Designing a minibinder against a leucine-rich repeat protein

The target is a leucine-rich repeat domain-containing protein from Emiliania huxleyi, possibly just one domain of it: MFRYFFGPEKPPPPPIDPKPWDGNHRLVEVPDGTTHIPRVAFYSKACLQEVTLPSSLVYVGSSSFANCSGLRSITIPDGCSVGKYAFQHCDIRSIVLPAGLKEIRSGTFCGCYRLRKIRLPASLERIQQSAFLWCHDLNHIRLPDGLISIGRSAFAYNNKL

The starting binder has 63 residues: MSLTKEELFEELVEEMAVADLNLEDGEEAMFRIMDAVVENGFDVDEFDDKASKRYDELVAERK

In silico complex, binder last:
Amino acid sequence: MFRYFFGPEKPPPPPIDPKPWDGNHRLVEVPDGTTHIPRVAFYSKACLQEVTLPSSLVYVGSSSFANCSGLRSITIPDGCSVGKYAFQHCDIRSIVLPAGLKEIRSGTFCGCYRLRKIRLPASLERIQQSAFLWCHDLNHIRLPDGLISIGRSAFAYNNKL
Amino acid sequence: MSLTKEELFEELVEEMAVADLNLEDGEEAMFRIMDAVVENGFDVDEFDDKASKRYDELVAERK
Repeated sequence: MFRYFFGPEKPPPPPIDPKPWDGNHRLVEVPDGTTHIPRVAFYSKACLQEVTLPSSLVYVGSSSFANCSGLRSITIPDGCSVGKYAFQHCDIRSIVLPAGLKEIRSGTFCGCYRLRKIRLPASLERIQQSAFLWCHDLNHIRLPDGLISIGRSAFAYNNKL
Repeated sequence: MSLTKEELFEELVEEMAVADLNLEDGEEAMFRIMDAVVENGFDVDEFDDKASKRYDELVAERK
């Protein structure tokens, strides 16, 4: 459950209320000072095409952009962690992952059918289960030297790898 | 006589674990199950942890 983008209460500071997104707009700019995208905040927002995330952001909640079938690209700010299934079943073709990210959590890009390549940050240590399950177009990925583990089915059914 | 929220949660956990065992047939089922998790306001992180645990149990039972 969420109220708007970020639920009824925001964690303390600096909280900034995002602009309301009513499902008819293709663009959302999350206000400067916002620290958290709550879980499921933009779940199934099919009209959403572009989201601008502020440098203050430290957390993208679980499933927060899941089923955003119109969302083609997103840049995650440095220092931001990303929740499980955050971009499940998105039409993402391009994503910029934050420098310093230690893990790609369960299912984060599961079903991203149009993701062709992704640059993994050098800091990455873990790719959890199903993280790239059914990324049918993924045709190139360079695993960073510090990678410790890859979870089960993390790259299953990636027909072009 | 509908399912309680607890019963529905546990049914979804079981269904996800089964779909995870049968990935070649499970794609649409897994997405539908996640929709139900979100629509019923269940905690996605708790759900994922329990479904993964249930999957491991099912794998062990098949031996």

The site is built from target loops. It offers aromatic side chains (Y43, Y85, Y113, W134, Y157), positive charges (R39, K84, R152) and polar groups (S62, N67, Q88, S106, Q129). The binder meets it with three helices and their connecting loops. The structures and the effect of each substitution are inferred by computation, not measured. Each trial modifies the best design so far, called the parent.

Trial 1 is M30Q/F31L/D35K, all in binder helix 2. In the parent, M30 lies against target W134, F31 sits among target Q88, H89, C110 and W134, and D35 hydrogen-bonds to target Y43 and N67. The substitutions leave a far weaker predicted binder, with no reliable placement on the target. Lost packing and the reversed charge could both contribute.

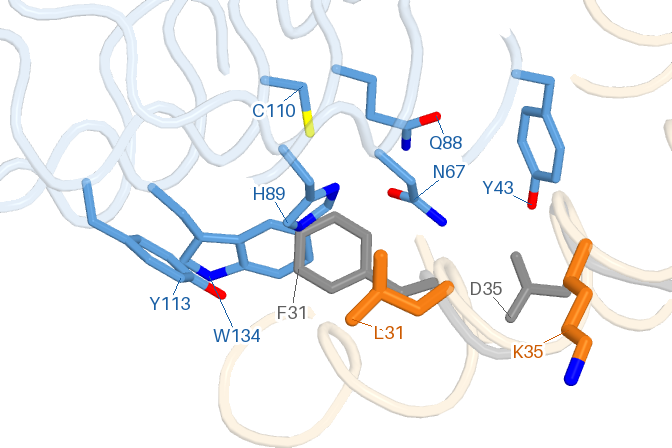
F31L and D35K near target Y43, N67, H89 and W134, with old side chains gray, new ones orange and target residues blue. Each close-up shows one of several predicted models, with close polar atoms joined by dashes; the description keeps to bonds found in a majority of the models.

Trial 2 is D20E, in helix 1, where the aspartate forms a salt bridge with target R152. Predicted engagement of the target persists about unchanged, and the parent stays. Glutamate makes the same bridge, suggesting that this pairing tolerates an extra methylene.

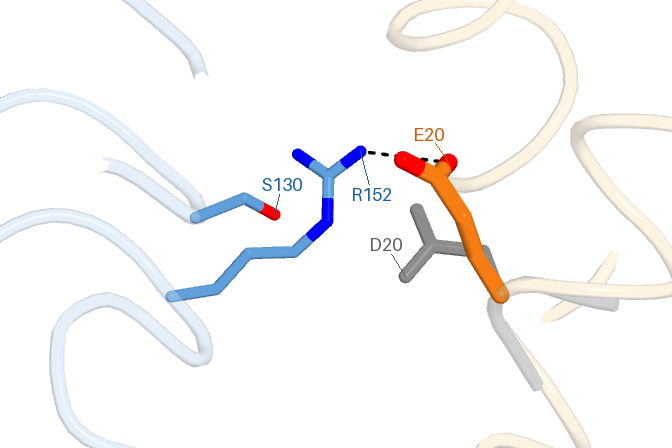
D20E beside target S130 and R152.

Trial 3 is M30A/D35S/S52G. Binder M30 touches target W134, D35 bonds to target Y43 and N67, and S52, in helix 3, hydrogen-bonds to target Q129. The prediction is greatly impaired binding. No dependable complex emerges, perhaps because the shorter side chains cannot reach their partners, though the effects cannot be separated.

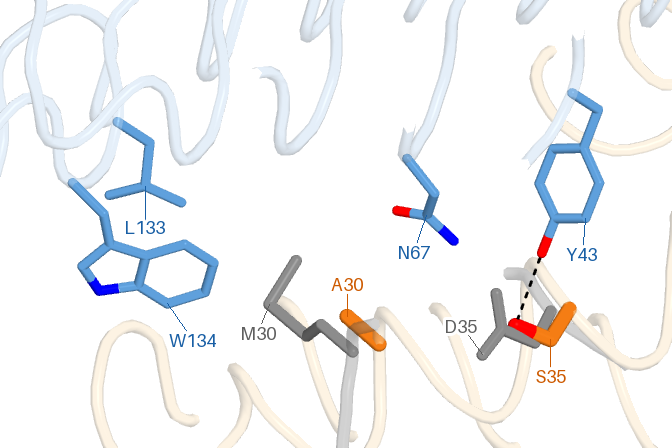
M30A and D35S with target Y43, N67, L133 and W134.

Trial 4 is M30Y alone, replacing the flexible methionine against target W134 with an aromatic ring. This leaves a much weaker predicted binder, whose position on the target is uncertain. The ring may be hard to accommodate in this particular parent.

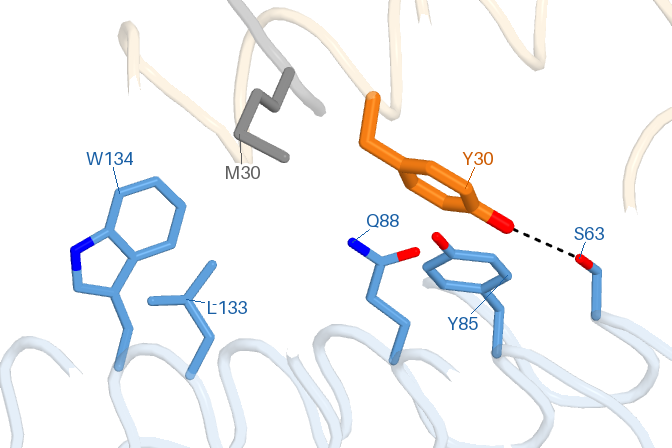
M30Y near target Y85, Q88, L133 and W134.

Trial 5 is F31R/D35F/V38I. Along helix 2, F31 contacts the target patch around H89 and W134, D35 bonds to target Y43 and N67, and V38 rests on target V40 and Y43. Modelled engagement wanes sharply, and the new contacts cannot be trusted. Putting charge at a packing position and a hydrophobic ring at a hydrogen-bonding one are both plausible causes.

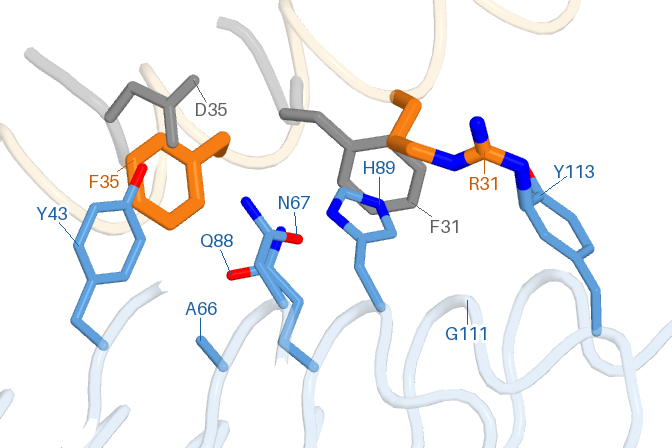
F31R and D35F with target Y43, N67, Q88 and H89.

Trial 6 is F31Y, adding a hydroxyl to the ring that sits among target Q88, H89, C110 and W134. The computed result is severely impaired binding, without a well-defined complex. Since nothing else changes, the site probably lacks either room or a hydrogen-bond partner for the hydroxyl.

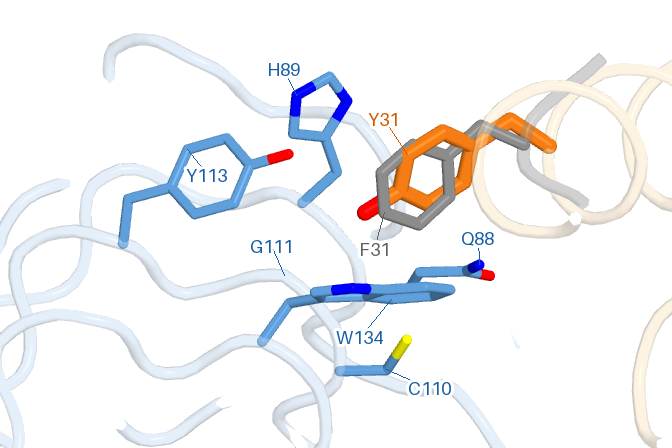
F31Y among target Q88, H89, C110 and W134.

Trial 7 is F31Y/D35M/Y55Q. It alters the same ring, the aspartate bonded to target Y43 and N67, and the helix 3 tyrosine lying against target R152. The combination leaves a far weaker predicted binder that cannot be placed reliably. F31Y alone does as much, so we learn little about its companions.

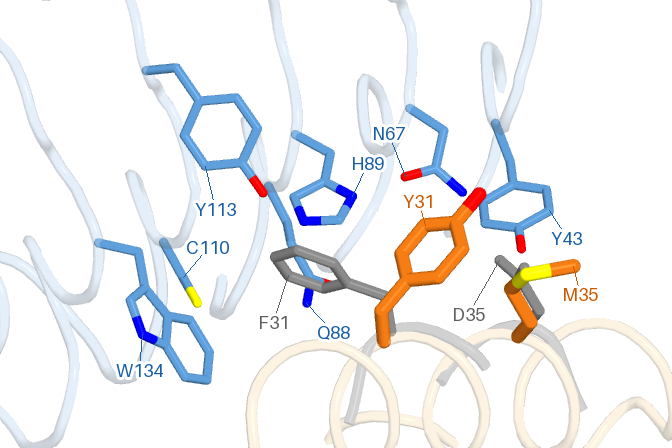
F31Y and D35M near target Y43, N67, H89 and W134.

Trial 8 is E27L. This helix 2 glutamate hydrogen-bonds to target Y113 and lies against both that ring and target W134. Predicted engagement wanes. The binder adopts a different pose, with L27 touching target W21 and A41. Leucine cannot make the hydrogen bond, which may help hold the parent in position.

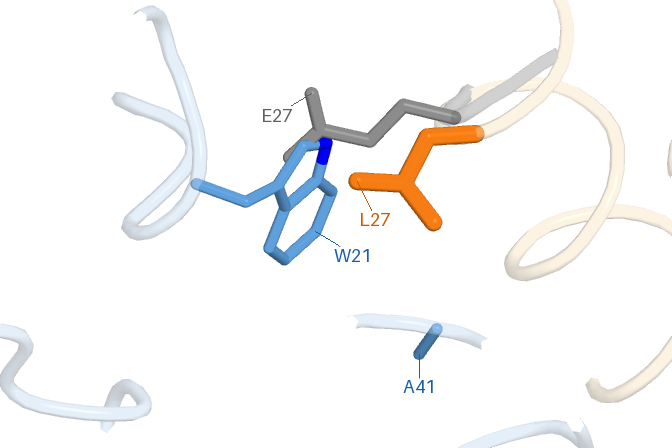
E27L with target W21 and A41, the parent overlaid on the variant's pose.

Trial 9 is Y55R, at the ring that rests against target R152. The prediction is strongly impaired binding, and no bound arrangement is credible. A likely reason is that a favorable ring-to-arginine contact gives way to repulsion between positive charges.

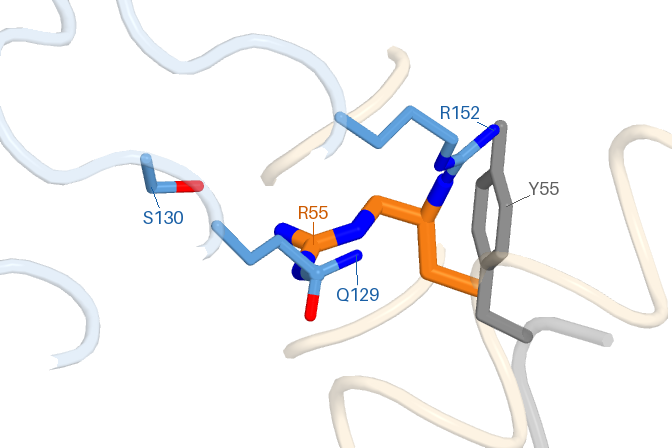
Y55R beside target Q129, S130 and R152.

Trial 10 is A17G/D20E/M30Y, still on the starting design. Binder A17, in helix 1, has no consistent target contact, D20 pairs with target R152, and M30 touches target W134. These substitutions leave a stronger predicted binder, which becomes the parent. E20 keeps the salt bridge, and Y30 spreads across target C110, L133 and W134. Binder M34 gains contact with target Q88, while binder E39 now lies against target Y43 and hydrogen-bonds to it.

Recall that D20E alone changes little and M30Y alone is strongly unfavorable. Perhaps the glycine, the longer acid or both let the helices settle so that the tyrosine fits. No single substitution can take the credit, and the effects clearly depend on context.

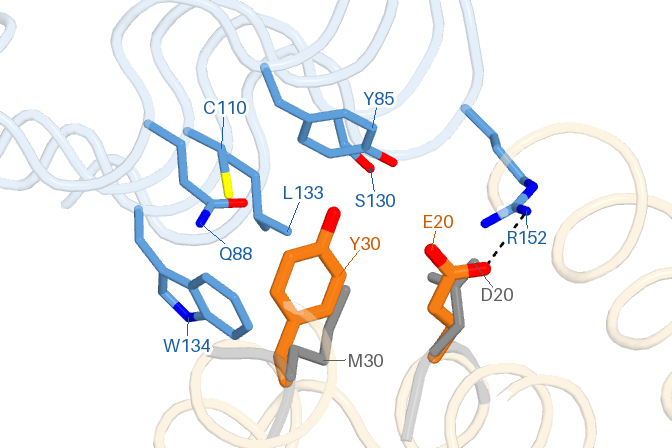
D20E and M30Y with target C110, L133, W134 and R152.

Trial 11 is E20R/L23F/D35L. Binder E20 pairs with target R152, the loop residue L23 nestles against target L133, W134 and Y157, and D35 bonds to target Y43 and N67. Computed engagement falls steeply, with no trustworthy pose. Charge repulsion, crowding by the larger ring and lost hydrogen bonds are all candidates.

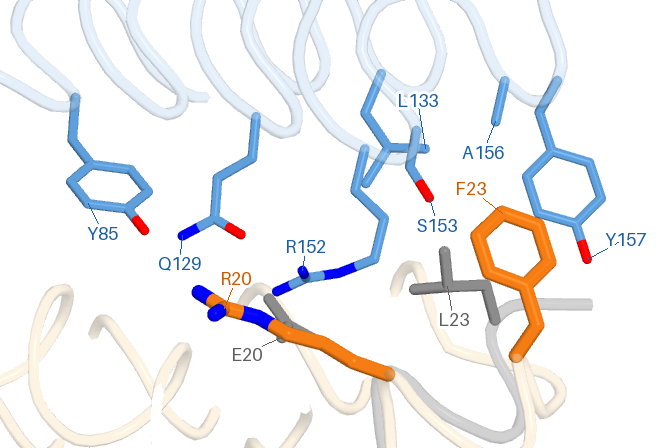
E20R and L23F near target L133, R152 and Y157.

Trial 12 is S52N, at the serine that hydrogen-bonds to target Q129. The modelled result is greatly impaired binding, and the binder's placement is unresolved. Asparagine is also polar, so its greater size or different bonding geometry is probably the difficulty.

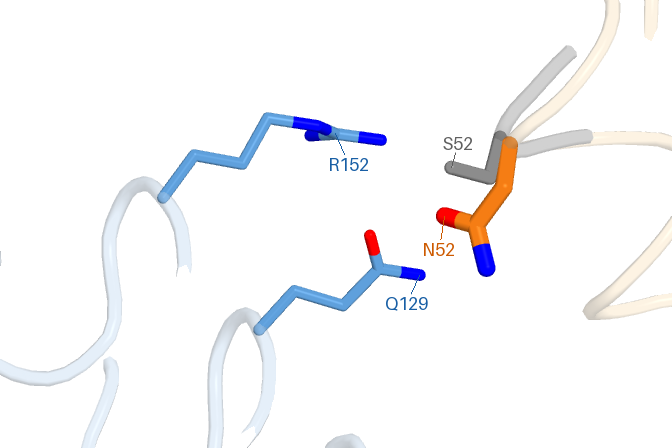
S52N with target Q129 and R152, the variant overlaid on the parent's pose.

Trial 13 is A19L, at a helix 1 position with no persistent target contact. It leaves a stronger predicted binder and is carried forward into the new parent. L19 makes no lasting contact either, and binder E24 stops packing against target Y157. The contacts do not explain the gain.

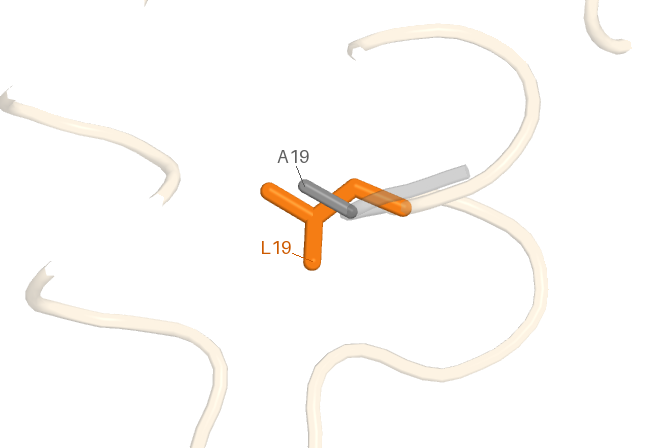
A19L on the binder, with no target residue near enough to draw.

Trial 14 is D48L. This helix 3 aspartate lies against target K84 and Y85, forms a salt bridge with that lysine, and hydrogen-bonds to target Y85, S106 and Q129. Predicted engagement wanes, so the parent stays. Leucine retains the packing but none of the polar bonds. Binder S52 also loses its bonds to target Q129 and R152, and binder V44 leaves target Y85. New hydrogen bonds, from binder E20 to target Q129 and binder Y30 to target Y85, apparently cannot replace the network around the carboxylate.

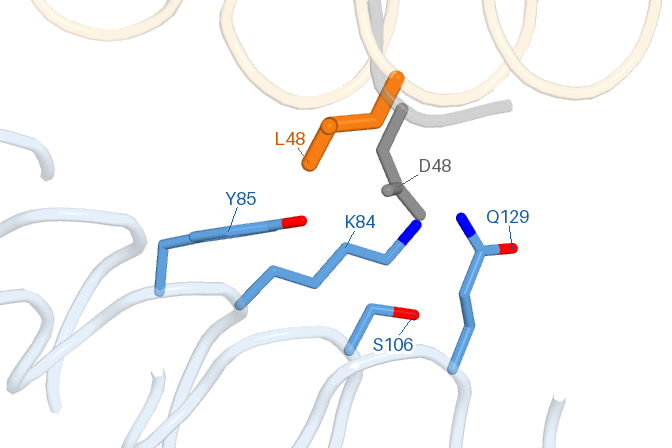
D48L among target K84, Y85, S106 and Q129.

Trial 15 is E39H, at the helix 2 glutamate that touches and hydrogen-bonds to target Y43. The prediction is essentially unaltered binding, and the parent is retained. Histidine keeps the packing without the hydrogen bond, and binder D35 loses its bond to target N67. Neither bond seems essential here.

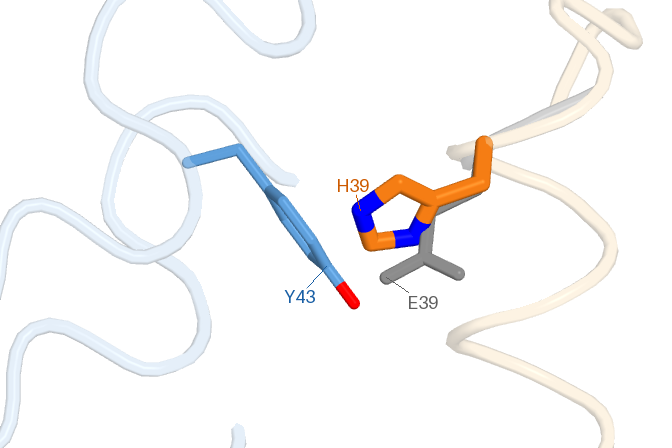
E39H beside target Y43.

Trial 16 is G26A/S52N/K63Q. Binder G26, in helix 2, only grazes target W134, S52 bonds to target Q129 and R152, and the binder's terminal K63 has no regular partner. The substitutions leave a far weaker predicted binder. The pose shifts, and none of the new side chains holds a target contact. Binder L23 parts from target Y157, Y30 from target L133, and E39 loses its hydrogen bond to target Y43. Given trial 12, S52N is the likeliest cause, although the others may contribute.

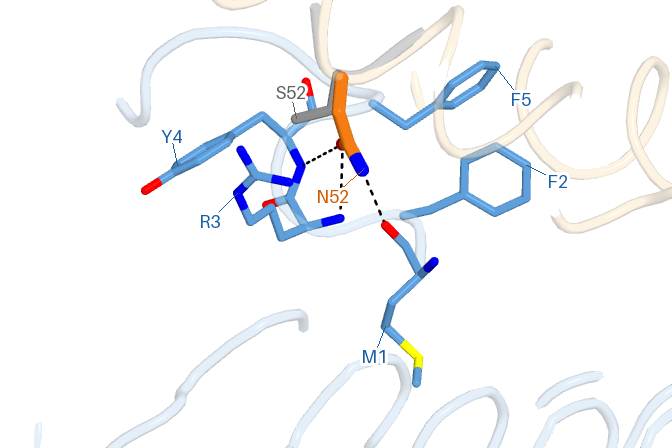
S52N with target residues M1 through F5, the parent overlaid on the variant's pose.

The best design is the one from trial 13, carrying A17G/A19L/D20E/M30Y. It is predicted to bind far better than the start, through a confidently modelled interface: MSLTKEELFEELVEEMGVLELNLEDGEEAYFRIMDAVVENGFDVDEFDDKASKRYDELVAERK

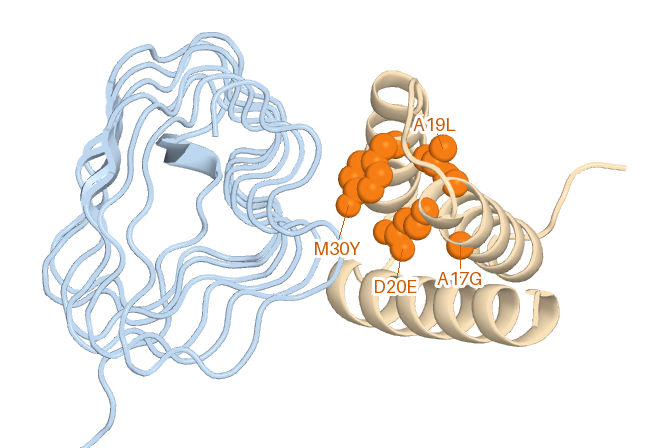
The whole final complex, with the target pale blue, the binder pale orange and side chains that differ from the start as orange spheres.

The predictions favor a binder that covers target W134 and its neighbors with closely fitted side chains: leucine at binder position 23, phenylalanine at 31, and tyrosine at 30, the last favored only in the company of G17 and E20. Beside them, binder E27 bonds to target Y113. Further along helix 2, M34 and V38 supply nonpolar packing against target Y85 and Y43, and D35 supplies hydrogen bonds, though none of these is tested alone, and neither is L23. Binder position 39 accepts glutamate or histidine, and leucine is favored at 19 without steady target contact.

Around the target's positive charges, the predictions favor an acid at binder position 20 and tyrosine at 55 for target R152, aspartate at 48 for target K84 and its polar neighbors, and a small serine at 52 for target Q129. They argue against adding a hydroxyl at binder position 31, enlarging 52 to asparagine, placing arginine at 55, or trading the acids at 27 and 48 for leucine.